Scientist: The target is an ArnR1-like winged helix-turn-helix domain-containing protein: MNGFADTQALPLLRLIVELRDADIPSNAVYLAAVSEYDHDAIDACLALLEAEQLICWSARGEQWTPTLRGLAIALNLPSFELGKPSFASSSSVKVA

The starting antibody Fv, with heavy (HC) and light (LC) chains each numbered sequentially: VH: EVQLVESGGGLVQPGGSLRLSCAASGYNLSSKMLHWVRQAPGKGLEWVGYNIPDAGVTNYNEKFKGRFTISSDKSKNTAYLQMNSLRAEDTAVYYCSRVGYFLSSAYWGQGTLVTVSS VL: DIQMTQSPSSLSASVGDRVTITCRASQAIGLILAWYQQKPGKAPKLLIYSASSLKTGVPSRFSGSGSGTDFTLTISSLQPEDFATYYCQELTLETSTFGQGTKVEIK

Predicted complex (target, then binder):
Amino acid sequence: MNGFADTQALPLLRLIVELRDADIPSNAVYLAAVSEYDHDAIDACLALLEAEQLICWSARGEQWTPTLRGLAIALNLPSFELGKPSFASSSSVKVA
Amino acid sequence: EVQLVESGGGLVQPGGSLRLSCAASGYNLSSKMLHWVRQAPGKGLEWVGYNIPDAGVTNYNEKFKGRFTISSDKSKNTAYLQMNSLRAEDTAVYYCSRVGYFLSSAYWGQGTLVTVSS
Amino acid sequence: DIQMTQSPSSLSASVGDRVTITCRASQAIGLILAWYQQKPGKAPKLLIYSASSLKTGVPSRFSGSGSGTDFTLTISSLQPEDFATYYCQELTLETSTFGQGTKVEIK
């Protein structure tokens, strides 16, 4: 994963999983509403997560849902503040 | 920097009405979930409701449905709490709060006091 | 409707003590539970979200645990600045509820 993926997309994936567990819709408007992300960052992160097959769009639910692969990745992510872009490399590094 | 400032509190008689304002700066209020929370003197926190303006969603504590209305004005970056049919029990400090995460209310205003008394 | 019952309502403890505060939900709420600290005349301050996640900048002596109906806030070594009232809060899609609060007094 590159720096954008580690610091922005993966924390958003974790938020999508937490919203799913809370029955809160994971569409772009809700994701922006409950997080520190702006709409442009949300759109970019969703596009990356979809391209990596970590989320898929549920037309019936009108929301993003994690795939099985996305859920597995989210459960192995380091701890960070939900809904806030994080710098995963700064604390658990990656600095050798 | 994100800031929230409540205003519009004051003394009002039972049965009266009052509109509180929550002026936001440092972010676009319409894009975020905003909560109203109150605290009666010496008592605990009580959730009033939330609004997500861009989603067109507003939800209320059932206790206040019909009497309190949450709204916002995007052009002024301001949320409102309209309170009608006020009772002595509505005397409280009223806060607005932006949720940064689930239940994460990282940004709170200073509160505005509403006193309902004859 | 979900009711949150917080206990104890108040406690007194010495600096260095381990303090435990509990919240019980009337029905299962998953992990969407937060803990707040409030000092007199101030707005609440978020400590813990999603039951166990420590907010950035909050001292590591604070921790949260639990799921479903039973949740706990722990202060591993009470400091003088921890004198405050603590609240839990749950959120569902439609509603939210605070616990009644726990006042922590330092001897």

Colleague: All structures and binding effects here come from computation, not measurement.

Scientist: HC Lys32, in CDR-H1, hydrogen-bonds to the backbone of target Ala32, Ser35 and Tyr37 and rests against Ala33. Does proline in its place make the binder stick better?

Colleague: No, predicted binding is far worse, with no reliable pose. Proline cannot donate those hydrogen bonds, which probably matters. The starting design remains the template, our best so far.

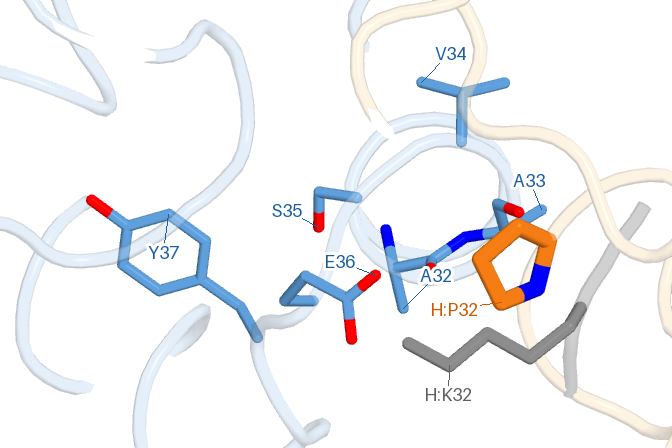
Proline (orange) in place of HC Lys32 (gray), with target Ala32 through Tyr37 (blue). These views use one predicted model apiece and draw its polar contacts as dashes; the discussion ignores those that don't recur across predictions.

Scientist: HC Arg98, in CDR-H3, forms a salt bridge with target Glu36. Does histidine there make the binder stickier?

Colleague: No, far less sticky in the model, and no dependable pose emerges. Shorter and mostly uncharged, histidine likely cannot sustain the bridge.

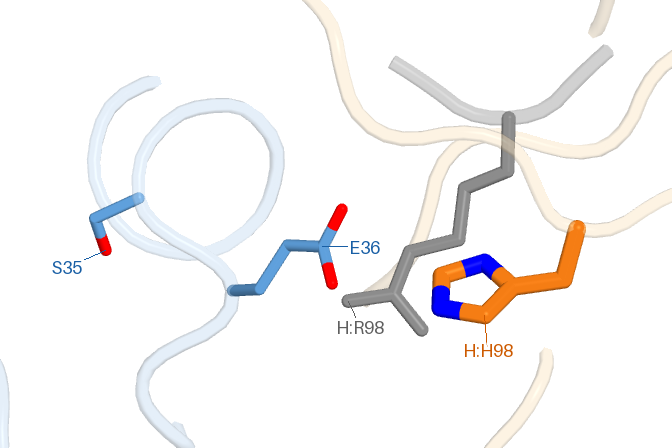
Histidine in place of HC Arg98, with target Ser35 and Glu36.

Scientist: HC Ser31 shares a backbone hydrogen bond with target Ala33. Does asparagine there make the association less stable?

Colleague: Yes, it is predicted to be less stable, and the pose is uncertain. Losing a backbone bond is no obvious consequence of this swap, so the cause is unclear.

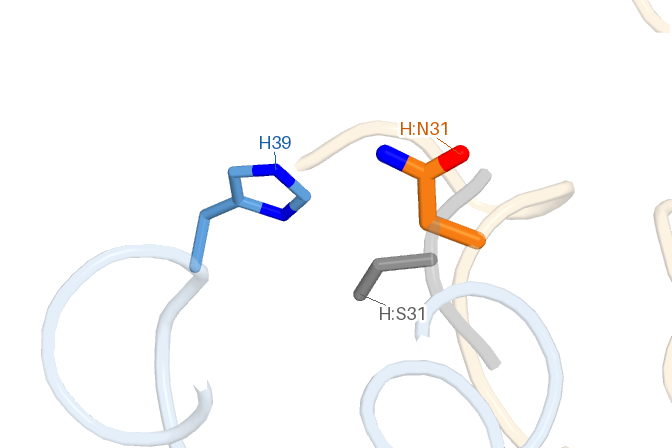
Asparagine in place of HC Ser31, with target His39.

Scientist: Is threonine in place of that same HC Ser31 harmful or helpful?

Colleague: Harmful, the prediction suggests, again without a trustworthy pose. Both replacements are larger than serine, so space may be tight. Serine stays.

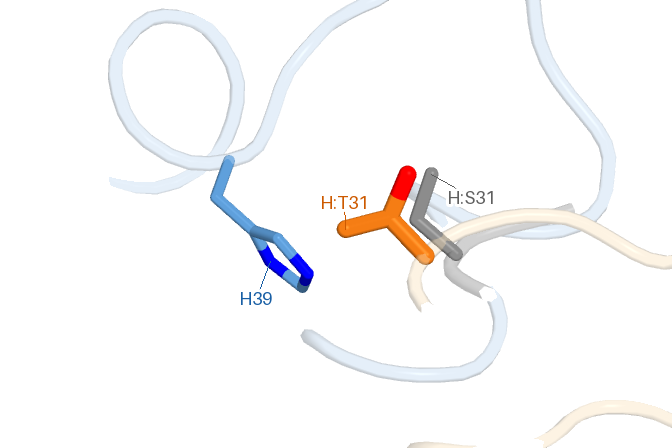
Threonine in place of HC Ser31, with target His39.

Scientist: HC Phe102 lies against target Leu15, Glu18, Leu19 and Leu82, and LC Leu93 against Ile24. Do lysine in place of Phe102 and alanine in place of Leu93 improve binding?

Colleague: Yes, predicted binding improves, and this becomes the template. HC Lys102 forms a salt bridge with target Glu18, though near the like-charged Arg14, while LC Ala93 only grazes the target. The pose shifts: HC Val99 meets target Val34, HC Leu103 packs against Ile24 and bonds to Val34's backbone, and LC Tyr49 leaves Glu81. The new seating may explain the gain, but neither swap can be credited alone.

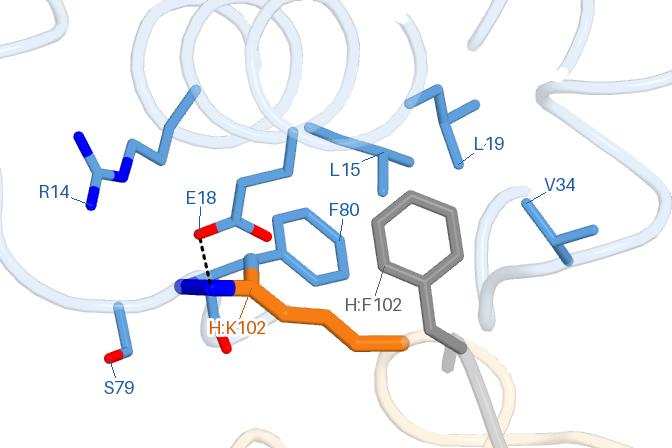
Lysine in place of HC Phe102, with target Arg14, Leu15, Glu18 and Leu19.

Scientist: HC Ala55 sits against target Tyr30, while LC Leu31 and LC Tyr49 now lack steady contacts. Does tryptophan at all three make it stickier?

Colleague: No, it is modelled as far less sticky, with no convincing pose. Three bulky rings may crowd the interface.

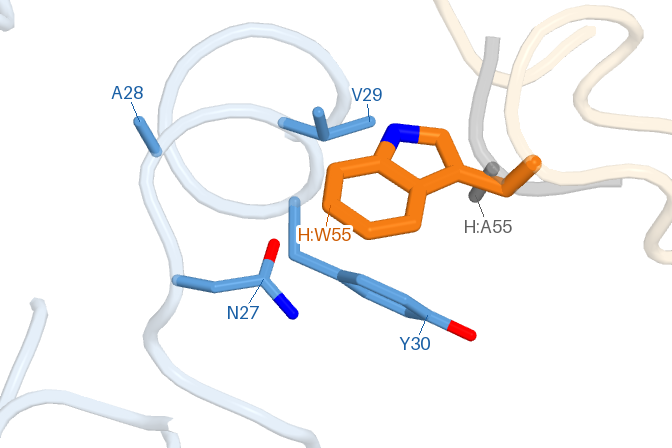
Tryptophan in place of HC Ala55, with target Asn27 through Tyr30.

Scientist: Does serine in place of HC Lys102, which pairs with target Glu18 near Arg14, destabilize the association?

Colleague: No, the computed association is more stable, so serine joins the template. The salt bridge goes, and Ser102 makes a backbone-to-backbone hydrogen bond with target Val34. A small, neutral residue probably avoids repulsion from Arg14 and lets the loops approach.

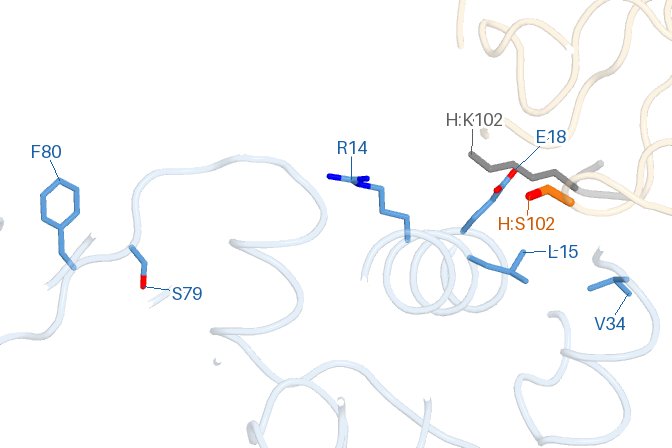
Serine in place of HC Lys102, with target Arg14, Glu18 and Val34.

Scientist: The next step puts arginine in place of HC Lys32, the backbone binder, threonine in place of HC Gly100, which skims target Val34 through Glu36, and aspartate in place of LC Ser50, which hydrogen-bonds to Glu18. Harmful or helpful?

Colleague: Very harmful by prediction, leaving the pose unresolved. Aspartate could repel target Glu18, and the larger HC residues may not fit, but the effects are inseparable.

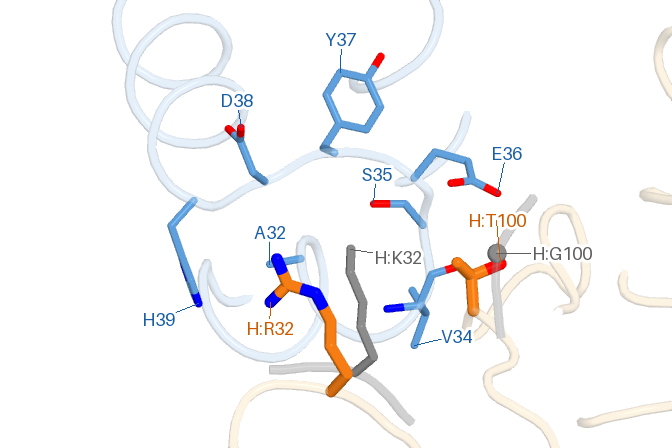
Arginine in place of HC Lys32 and threonine in place of HC Gly100, with target Val34 through His39.

Scientist: Suppose arginine again replaces HC Lys32, with asparagine in place of HC Gly100 and tryptophan in place of HC Tyr101, which leans on target Glu36. Does it stick better?

Colleague: No, predicted binding is far worse, with no credible pose. All three add bulk near the same target loop, possibly too much.

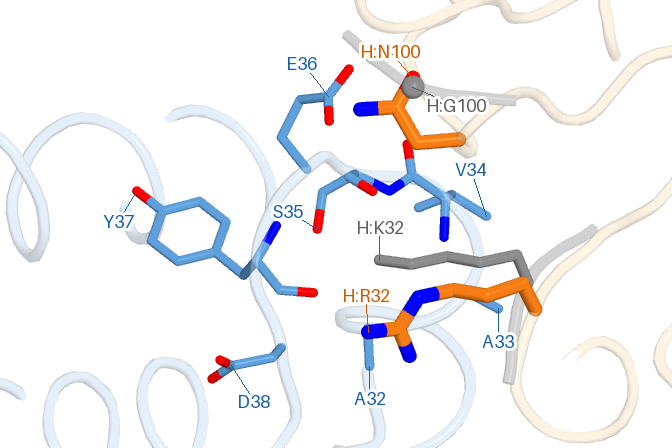
Arginine in place of HC Lys32 and asparagine in place of HC Gly100, with target Ala32 through Asp38.

Scientist: Does valine alone in place of HC Tyr101, that neighbor of target Glu36, make it stickier?

Colleague: No, less sticky in the model. Valine only brushes target Val34, and LC Ile32 loses its packing against Ala22. Those lost contacts may account for it.

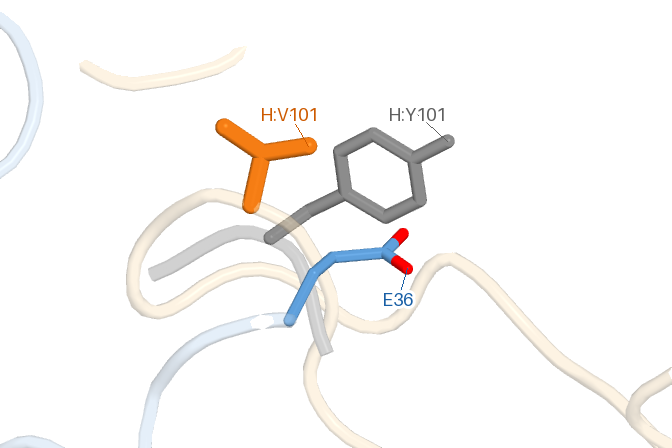
Valine in place of HC Tyr101, with target Glu36.

Scientist: Take phenylalanine in place of HC Ala55, isoleucine in place of HC Val99 and methionine in place of LC Ile32. The originals touch target Tyr30, Val34, and Glu18 with Ala22, respectively. Is the association less stable?

Colleague: Yes, far less stable as computed, and the pose is unreliable. These contacts may depend on shape as well as hydrophobicity, though no single swap can be blamed.

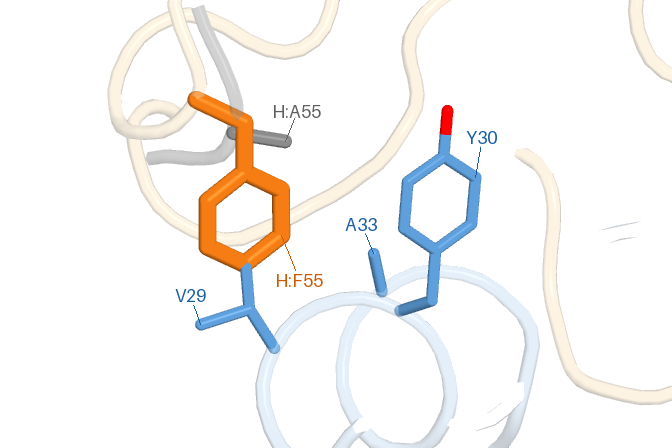
Phenylalanine in place of HC Ala55, with target Val29, Tyr30 and Ala33.

Scientist: Is asparagine in place of HC Tyr101, still beside target Glu36, harmful or helpful?

Colleague: Neither, the prediction suggests, so the template keeps tyrosine. Asparagine hydrogen-bonds to the backbone of target Glu36 and Leu82 and touches Leu82, while LC Tyr49 bonds to Phe80's backbone. These contacts plausibly offset the missing ring, as valine's did not.

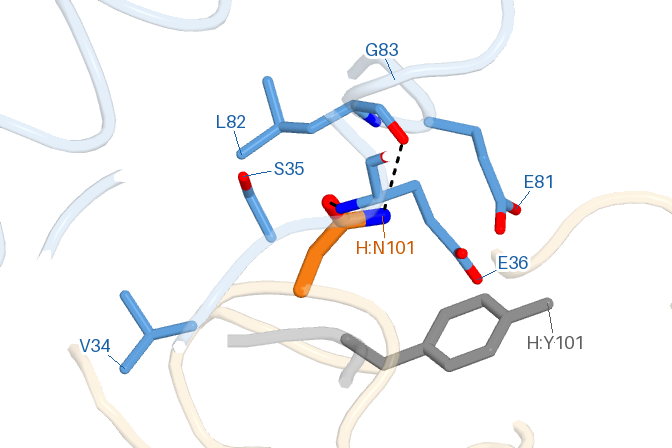
Asparagine in place of HC Tyr101, with target Glu36 and Leu82.

Scientist: Consider asparagine in place of the backbone-binding HC Lys32, lysine in place of HC Arg98, target Glu36's partner, and lysine in place of LC Leu31, which grazes Glu18. Does binding improve?

Colleague: No, it is predicted to be far worse, with no settled pose. Both HC side chains get shorter and may fall short of their partners, although neither swap is isolated.

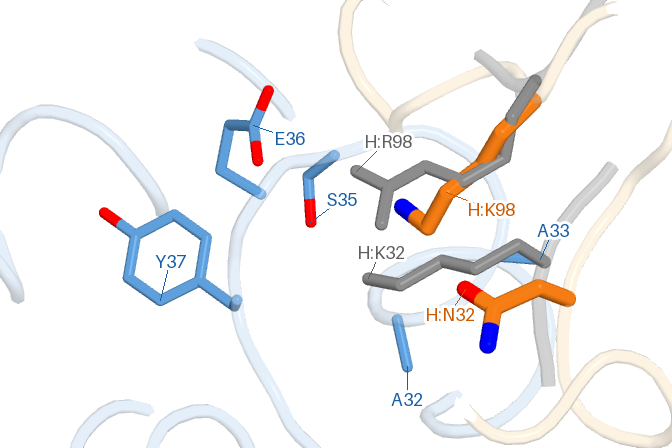
Asparagine in place of HC Lys32 and lysine in place of HC Arg98, with target Ser35 through Tyr37.

Scientist: Now valine replaces HC Tyr101 at target Glu36, proline replaces HC Ser105, which has no steady contact, and leucine replaces LC Ala93, which skims Asp23 and Ile24. Stickier?

Colleague: Yes, stickier in the model, and all three enter the template. LC Leu93 packs against target Ile24 and Tyr30, while HC Val101 lightly touches Leu15, Val34 and Ser35. HC Pro105 has no steady contact but may stiffen CDR-H3. Since valine alone fared worse, the gain presumably needs one or both companions.

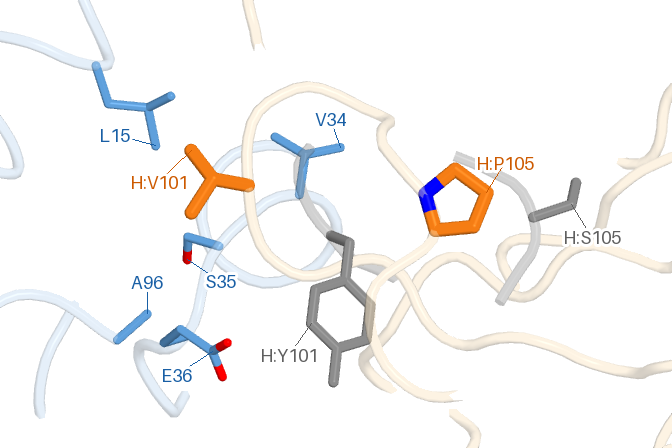
Valine in place of HC Tyr101 and proline in place of HC Ser105, with target Leu15 and Val34 through Glu36.

Scientist: What about glycine in place of HC Ser102, leucine in place of HC Tyr107 and aspartate in place of LC Ile32? The originals respectively bond to target Val34's backbone, hydrogen-bond and pack with Glu36, and touch Ala22. Less stable?

Colleague: Yes, the predicted association is far less stable. Glycine keeps the backbone bond, but leucine loses target Glu36 and aspartate scarcely reaches Ala22. The pose shifts, with HC Met33 gaining target Val34 and HC Asp54 losing His39. The combined losses probably outweigh that gain.

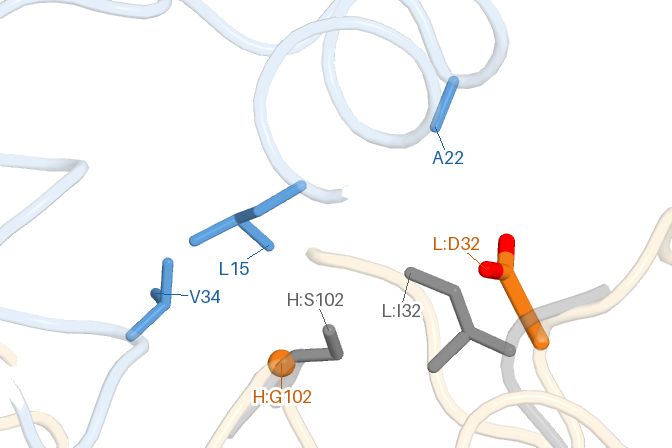
Glycine in place of HC Ser102 and aspartate in place of LC Ile32, with target Leu15, Ala22 and Val34.

Scientist: HC Asp54, in CDR-H2, hydrogen-bonds to target His39. Is tryptophan there harmful or helpful?

Colleague: Very harmful, the model suggests, and it yields no firm pose. A large ring likely sacrifices that bond and crowds the site.

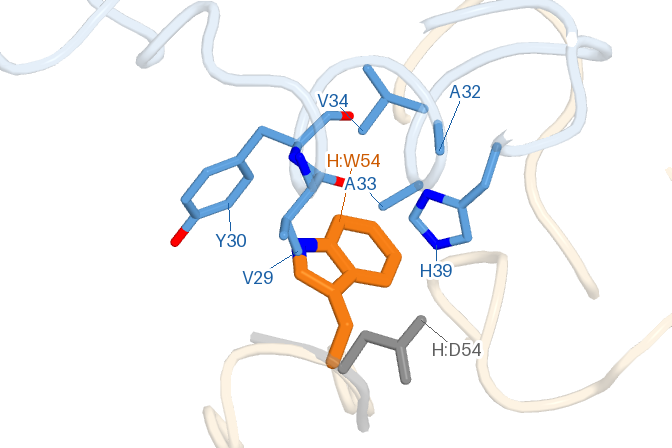
Tryptophan in place of HC Asp54, with target Tyr30, Ala33 and His39.

Scientist: Neither HC Asn28 nor HC Pro105 steadily touches the target. Do threonine in place of Asn28 and serine in place of Pro105 improve binding?

Colleague: No, predicted binding is far worse. Threonine still makes no steady contact, and serine hydrogen-bonds to target Glu36, but the pose shifts. HC Val101 engages target Val34 while HC Val99 and Ser102 lose their contacts with it, and HC Leu103 leaves Ile24. Proline may have held CDR-H3 in register, though threonine could contribute.

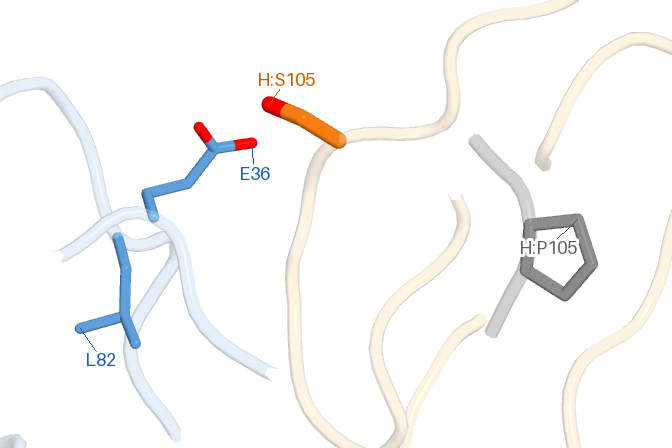
Serine in place of HC Pro105, with target Glu36 and Leu82.

Scientist: Which design is best overall?

Colleague: The template carrying HC Val101, Ser102 and Pro105, with LC Leu93 restored, is predicted to bind far better than the start: VH: EVQLVESGGGLVQPGGSLRLSCAASGYNLSSKMLHWVRQAPGKGLEWVGYNIPDAGVTNYNEKFKGRFTISSDKSKNTAYLQMNSLRAEDTAVYYCSRVGVSLSPAYWGQGTLVTVSS VL: DIQMTQSPSSLSASVGDRVTITCRASQAIGLILAWYQQKPGKAPKLLIYSASSLKTGVPSRFSGSGSGTDFTLTISSLQPEDFATYYCQELTLETSTFGQGTKVEIK

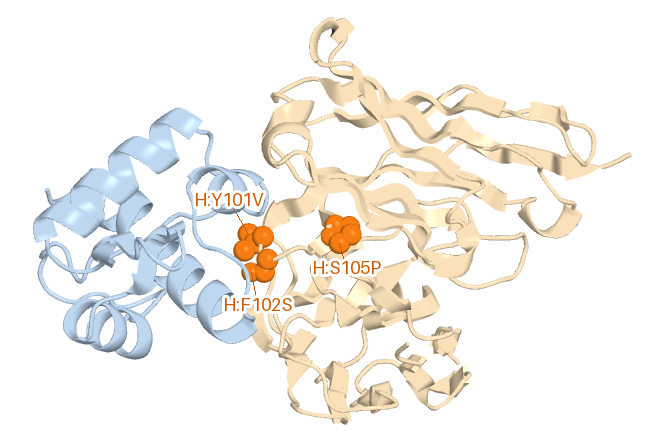
The final complex, with the target pale blue, the binder pale orange and side chains differing from the start as orange spheres.

Scientist: What does this target want from a binder?

Colleague: The predictions favor a close grip on its Ala32 to Tyr37 stretch, where a helix runs into a loop. HC Lys32 supplies a long hydrogen-bond donor, HC Met33 and the small, neutral Ser102 pair backbone to backbone, and HC Arg98 and Tyr107 hold target Glu36 by charge and hydrogen bonding.

Around that, they favor modest hydrophobic side chains: HC Ile52 and Ala55 at target Tyr30, HC Val99 and Leu103 at Val34, LC Leu93 at Ile24 and Tyr30, and LC Ile32 at Ala22. Short polar residues suit the edges, with HC Asp54 at target His39 and LC Ser50 at Glu18, and HC Pro105 may brace CDR-H3.

They disfavor replacing HC Lys32, Arg98 or Asp54 and enlarging HC Ser31. On evidence from combined swaps, they also disfavor big rings at HC position 55 and acidic residues facing target Glu18 or Ala22.